Design review of a nanobody against a Bacillaceae thioredoxin domain

A tyrosine standing just before a cysteine-X-X-cysteine motif is the landmark of this site. It lies in a loop of the target, a thioredoxin domain-containing protein from Bacillaceae, beside helices that present both hydrophobic and acidic side chains. The binder is a 114-residue nanobody (VHH). Every structure and binding outcome here comes from computation, with nothing measured.

The target sequence, possibly one domain of the protein: MKNILSHKTGINIGDELPDLYFFQLDGTKVDLIKDESYILIFVSNYCLYCIDLLPEVEKIKDVSKKHKLILFSTGDSEDNIEMKKYFNWKFPVIHLTEDEMEKYFKIVKQPFCIITNKNKVKQKGVIYNHKDFIAMFNLL

The starting nanobody: QVQLVETGGGLVQPGGSLRLSCTASGFISNIFIMTWYRQAPGKQRELVAVIGSSDDRTNYTDSVRGRFTISRDNTKNMVYLQMNSLKPEDTAVYYCNVNATSSWGQGTQVTVSS

Structure prediction before any mutation:
Amino acid sequence: MKNILSHKTGINIGDELPDLYFFQLDGTKVDLIKDESYILIFVSNYCLYCIDLLPEVEKIKDVSKKHKLILFSTGDSEDNIEMKKYFNWKFPVIHLTEDEMEKYFKIVKQPFCIITNKNKVKQKGVIYNHKDFIAMFNLL
Amino acid sequence: QVQLVETGGGLVQPGGSLRLSCTASGFISNIFIMTWYRQAPGKQRELVAVIGSSDDRTNYTDSVRGRFTISRDNTKNMVYLQMNSLKPEDTAVYYCNVNATSSWGQGTQVTVSS
Repeated sequence: MKNILSHKTGINIGDELPDLYFFQLDGTKVDLIKDESYILIFVSNYCLYCIDLLPEVEKIKDVSKKHKLILFSTGDSEDNIEMKKYFNWKFPVIHLTEDEMEKYFKIVKQPFCIITNKNKVKQKGVIYNHKDFIAMFNLL
Repeated sequence: QVQLVETGGGLVQPGGSLRLSCTASGFISNIFIMTWYRQAPGKQRELVAVIGSSDDRTNYTDSVRGRFTISRDNTKNMVYLQMNSLKPEDTAVYYCNVNATSSWGQGTQVTVSS
């Protein structure tokens, strides 16, 4: 199940998130705030394993009241807008290219998850479903 | 509530071809992705192919890449799977899906027998 390269990508555990801001699909700004804790999920509409994950993202959000979820998605912008509307997601959805995911977060595999507490990466890895996320989250 | 109807399955010899069709009807809101899955006897349903609703980008599971082609006709709300160079390992019930919905059709049986 686990890909041997999954722990070699993504910002290293113990390191800080970059000091970045992003724009949501509707143009609203989102900052990565240093005192906040995050669940960052990285997907593509053309990634086969990502498609089966999409219906479970709301359950992943619900695992922690402390962590704020942000979804980063590649693919066509119109499809991303329709996806957020279809699932009625209330968390931020941000379009990033594959190059931007690698540049900002060191991610070259999807679906991928990074969990942070107060600006520090605590866990990272490929997840395929809610069960995989729970296993990762329980290692915090 | 979306209704999905798959057709075009059948019995074929190895190396043969089949073209599957899928009609999506009923309540259809904001389609962003269209897919084909398959389920072989005793196995879990697996995703086979994907196509975006707004562009022509596609992707395939490794075992069918180069042999299967997913396509769509938005004017008819149809999704297709052209299957060439069929192998016994492709024997399964094939299902289409839109938007990763939990609603499934009856599927269409594909049997590749030597």

Numbering runs sequentially along each chain rather than by an antibody scheme. The landmark tyrosine is target Y46, which the starting binder meets with D55, R57 and N59 of CDR2. Binder T35, L47 and V50 gather around target I51, while F32 of CDR1 lies along the helix bearing target D79, E82, M83, Y86 and F87. Each trial mutates the incumbent, meaning the best design so far.

Trial 1. With F32Y in CDR1 and G52Y in CDR2, the binder is predicted to be far looser than the incumbent. Beforehand, binder F32 covers the target helix from D79 to F87, and binder G52 only grazes target Y46 and D79. The variant has no reliable pose, so its contacts are unknown. A ring in place of glycine may crowd the interface, but the added hydroxyl at 32 could also contribute. Both mutations are dropped.

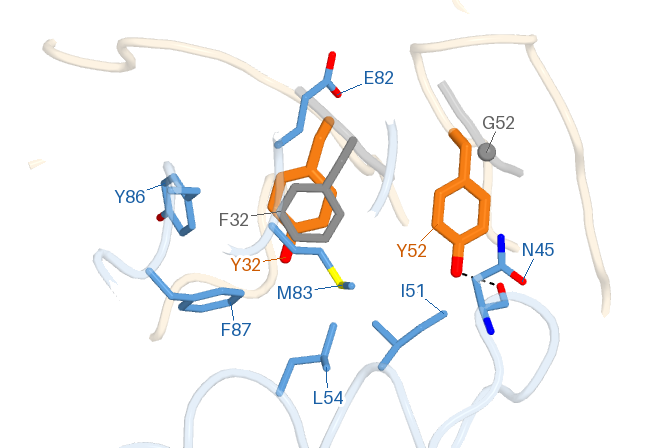
F32Y and G52Y near target N45, I51, E82, M83, Y86 and F87, with old side chains gray, new ones orange and target residues blue. Throughout, dashed lines are the polar contacts of just the one model drawn; a bond that most other predictions lack is treated as absent in the text.

Trial 2. The predicted outcome of F32I and G52L for engagement of the target is a loss. Binder I32 keeps target D79, E82 and M83 but does not reach Y86 or F87, while binder L52 settles against target N45 and Y46. There are gains elsewhere, yet binder S54 loses its backbone hydrogen bond to target D79, and binder D55 its bond to target Y46. Bulk at 52 may displace CDR2, though the two mutations cannot be separated. The starting design stays.

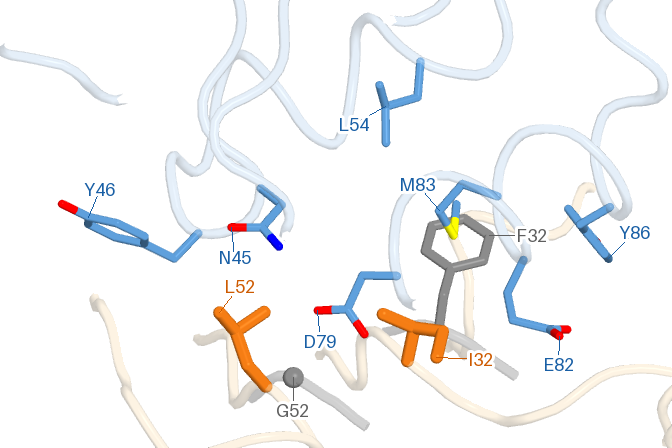
F32I and G52L beside target N45, Y46, D79, E82, M83 and Y86.

Trial 3. As a result of T35E, at the end of CDR1, much of the predicted affinity is lost. Binder T35 rests against target I51, and with glutamate there the model cannot place the binder with confidence. A longer, charged side chain probably pays to shed its water and gets little back from a hydrophobic neighbour. T35 is retained.

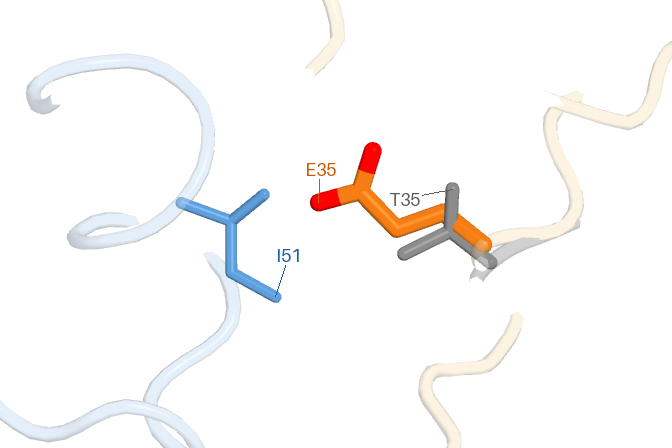
T35E beside target I51, with the variant laid onto the earlier design's pose.

Trial 4. After A100V in CDR3, the binder is expected to bind more tightly. The alanine touches only target P55, whereas valine also reaches target I51 and F87, plausibly filling spare room between nonpolar side chains. Binder F32 gives up target F87, binder N59 picks up target L48, and binder D55 is no longer close to the like charge of target D79. The V100 design becomes the incumbent.

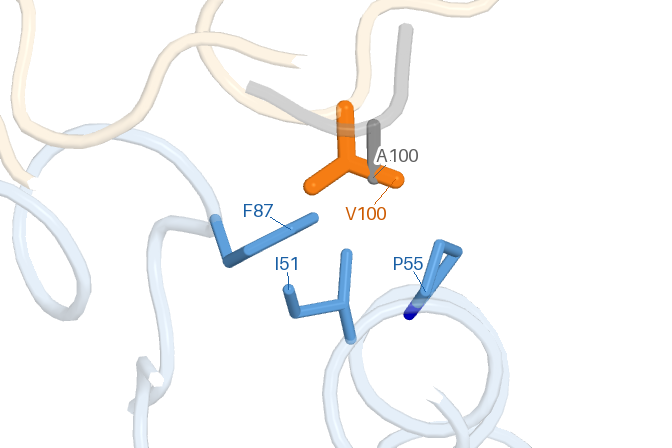
A100V among target I51, P55 and F87.

Trial 5. With F32V, the binder is predicted to be looser than the incumbent. Valine still meets target D79, E82 and M83 but falls short of Y86. In CDR2, binder S54 also loses its contact with target D76 and its backbone hydrogen bond to target D79. In this background, the smaller side chain seems to surrender helix surface without compensation. F32 stays.

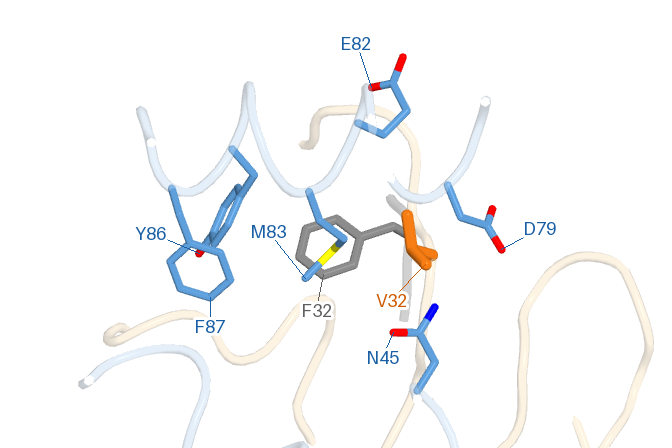
F32V beside target N45, D79, E82, M83, Y86 and F87.

Trial 6. The computed outcome of N30D in CDR1 and R57K in CDR2 is weaker engagement. Binder residue 30 still touches target E82, but now brings a negative charge up to it. Lysine at 57 lies against target Y46, as arginine does. Repulsion at E82 is a reasonable suspect, although the lysine is not tested alone, and binder I33 and S54 lose target N45 and D76, respectively. Neither mutation is kept.

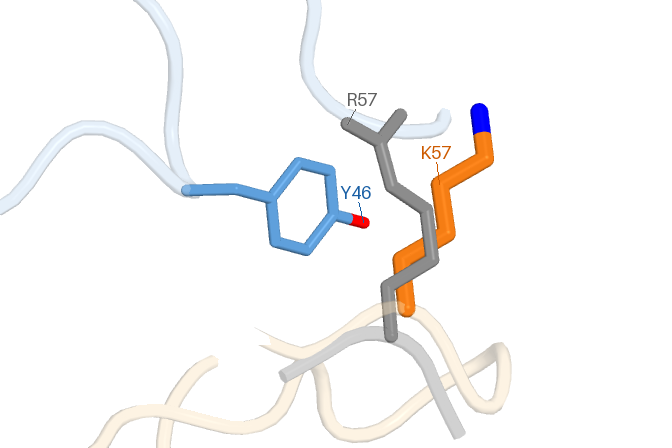
R57K against target Y46.

Trial 7. As a result of S54Y and R57D, both in CDR2, modelled affinity falls sharply. In the incumbent, binder S54 touches target D76 and hydrogen-bonds to target D79, and binder R57 lies against target Y46. No dependable pose emerges for the variant. Tyrosine may be too large for the serine's role, and aspartate puts negative charge near an acidic surface, so either could be responsible. The incumbent stands.

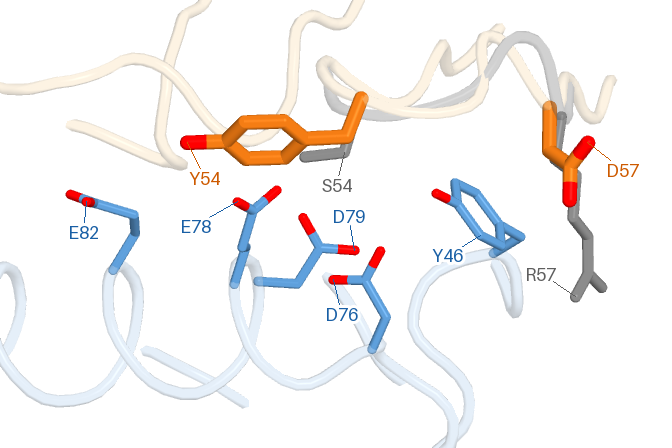
S54Y and R57D near target Y46, D76, E78, D79 and E82.

Trial 8. After I33L in CDR1, the binder is predicted to bind about as before. Leucine meets target N45 and I51 just as isoleucine does, though binder T35 slips off target I51. The position appears to accept either shape of this nonpolar side chain. I33 remains.

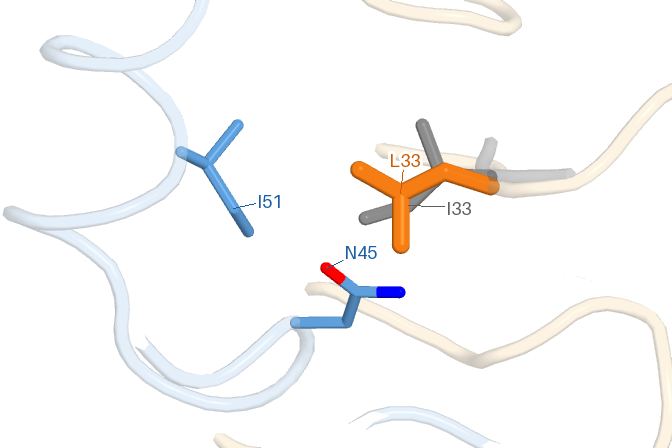
I33L beside target N45 and I51.

Trial 9. With V50L and N59L in CDR2, the binder is expected to be far looser than the incumbent. Binder V50 sits against target I51, and binder N59 touches target L48 while hydrogen-bonding to the backbone of target Y46. The variant cannot be placed reliably. A leucine side chain cannot make that bond, and the extra carbon at 50 may overfill a close fit, but their shares are unknown. Both are discarded.

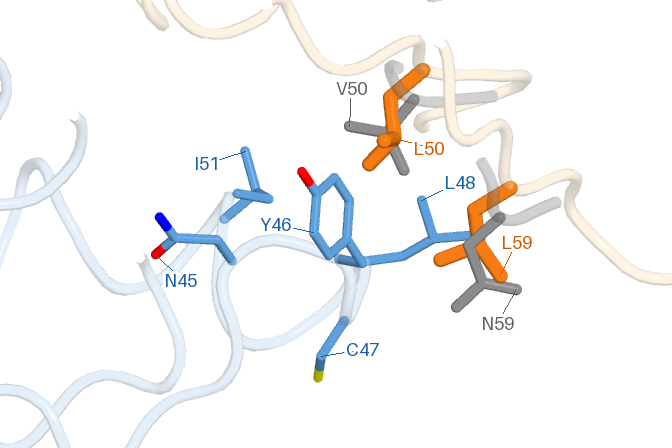
V50L and N59L near target N45, Y46, C47, L48 and I51.

Trial 10. The predicted outcome of D55E and R57Y in CDR2 is essentially no change. Binder D55 hydrogen-bonds to target Y46 but lies near the like charge of target D76, whereas E55 has no lasting contact. Binder Y57 keeps target Y46 and adds contact and a hydrogen bond with target D76. Hydrogen bonding to target D79 passes from binder S54 to S53. The gains and losses may simply cancel, and the incumbent is unchanged.

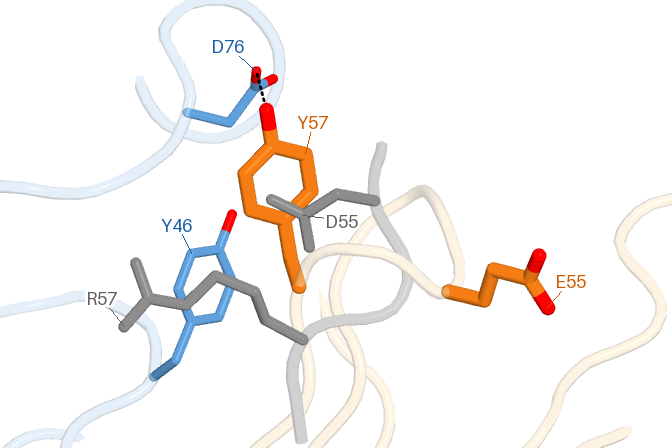
D55E and R57Y beside target Y46 and D76.

Trial 11. As a result of D55G, predicted affinity is gained. Glycine makes no persistent contact, so both the hydrogen bond to target Y46 and the unfavorable approach to target D76 disappear. Binder S53 now hydrogen-bonds to target D79, V50 reaches target L48, and I33 shifts from target N45 to Y46. Removing an acid near an acidic patch probably helps, and glycine may also let the loop settle. The previous trial's E55 also makes no lasting contact, but keeps the charge and comes with a second mutation. G55 joins V100 in the incumbent.

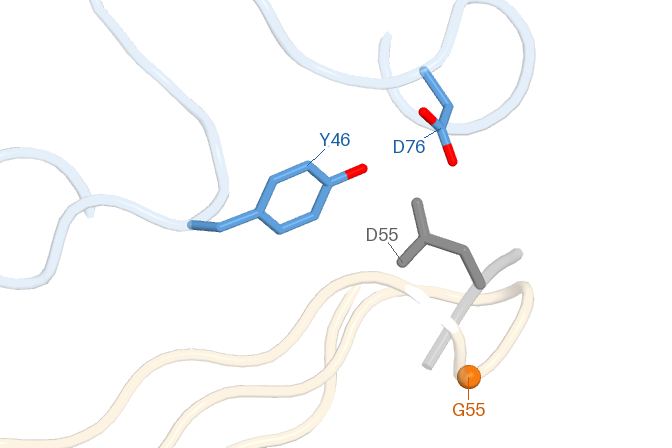
D55G beside target Y46 and D76.

Trial 12. After N30L and F32L in CDR1, the binder is predicted to bind far more loosely. In the incumbent, binder N30 hydrogen-bonds to target E82, and binder F32 covers target D79, E82, M83 and Y86. The variant yields no trustworthy pose. Leucine at 30 offers the glutamate no side-chain donor, and leucine at 32 may fit the helix poorly, but neither explanation is isolated. Both mutations are dropped.

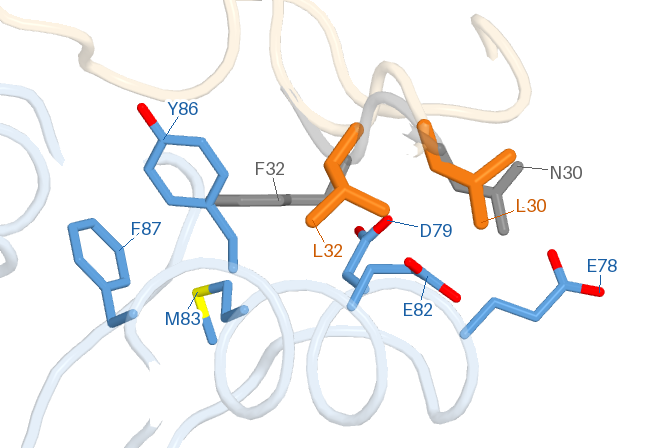
N30L and F32L near target E78, D79, E82, M83, Y86 and F87.

Trial 13. With I33L, now in the G55 background, the binder is predicted to be on par with the incumbent. Leucine retains target Y46 and I51 and adds target N45. The added contact brings no evident benefit, consistent with the tolerance seen in trial 8. I33 stays.

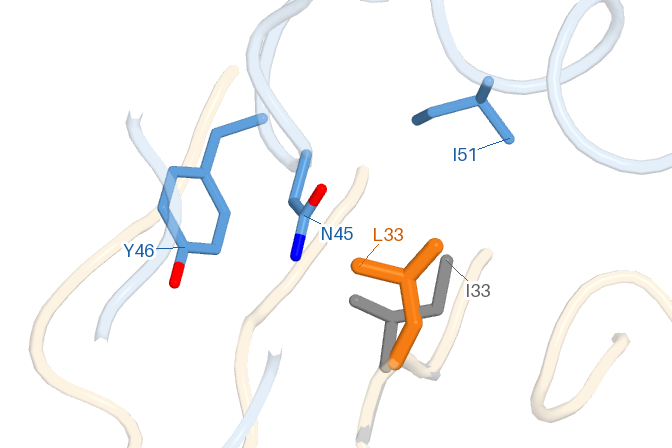
I33L among target N45, Y46 and I51.

Trial 14. The predicted outcome of F32V and the reversion V100A is an improvement. Binder V32 keeps target D79, E82 and M83 while releasing Y86, and binder A100 keeps target P55 while releasing I51. Meanwhile binder I33 gains target M83 and R57 gains target G75. This is surprising, since F32V alone is unfavorable in trial 5 and valine at 100 is favorable in trial 4. With G55 present, shrinking both side chains may let the binder seat differently, but the contacts do not settle the cause. Both mutations enter the incumbent.

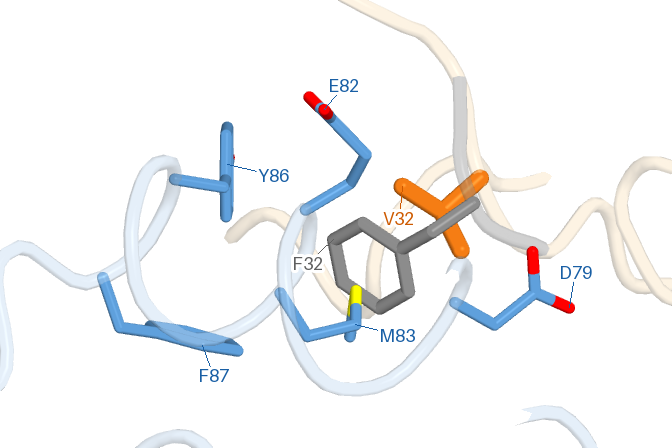
F32V beside target D79, E82, M83, Y86 and F87.

Trial 15. As a result of G52I and S53H in CDR2, predicted affinity drops steeply. Binder I52 presses against target N45 and Y46, where glycine makes hardly any contact. Binder H53 only brushes target D79, forfeiting both the backbone and side-chain hydrogen bonding of serine. Binder S54 takes up a bond to target D79, but I33 loses target Y46 and R57 loses target G75 and D76. The added bulk plausibly pushes CDR2 out of position, with neither mutation individually to blame on this evidence. Both are rejected.

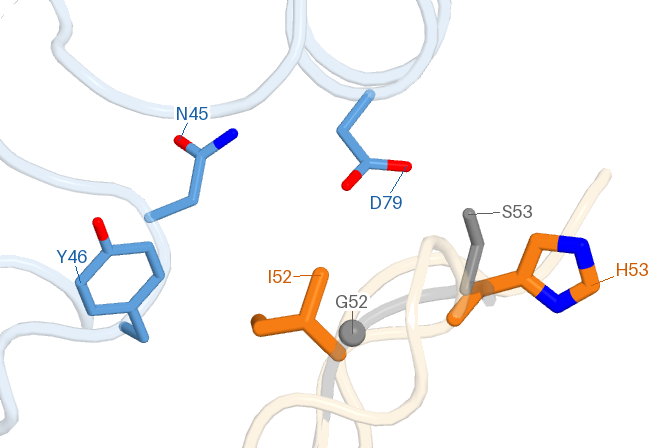
G52I and S53H beside target N45, Y46 and D79.

The best design overall is that of trial 14, which differs from the start only by F32V and D55G. It has a confidently modelled interface and is predicted to bind far better than the starting nanobody.

The final sequence: QVQLVETGGGLVQPGGSLRLSCTASGFISNIVIMTWYRQAPGKQRELVAVIGSSGDRTNYTDSVRGRFTISRDNTKNMVYLQMNSLKPEDTAVYYCNVNATSSWGQGTQVTVSS

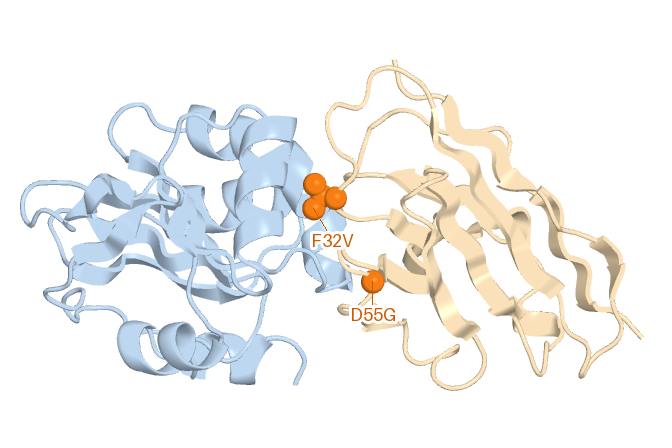
The whole final complex, with the target pale blue, the binder pale orange and the side chains that differ from the start as orange spheres.

The predictions favor a binder that covers target Y46, L48 and I51 with modest, uncharged side chains, here I33, T35, L47 and V50, with leucine also tolerated at 33. The target's polar groups are met by hydrogen-bonding partners: binder N30 for E82, Y37 for D52, S53 for D79, N59 for the Y46 backbone and T101 for Y86. Binder R57 lies against target Y46 and forms a salt bridge with target D76. Binder V32 and A100 cover target M83 and P55, respectively, and their sizes are best judged together and alongside G55, because their preferences shift with background.

The predictions also favor glycine at binder positions 52 and 55, although every larger residue at 52 is tested with another mutation. They argue against an acid at 35 and, less directly, against acids at 30 and 57 or bulky replacements for the CDR2 serines. On this target, the models favor a compact fit with little negative charge facing D76, D79 and E82.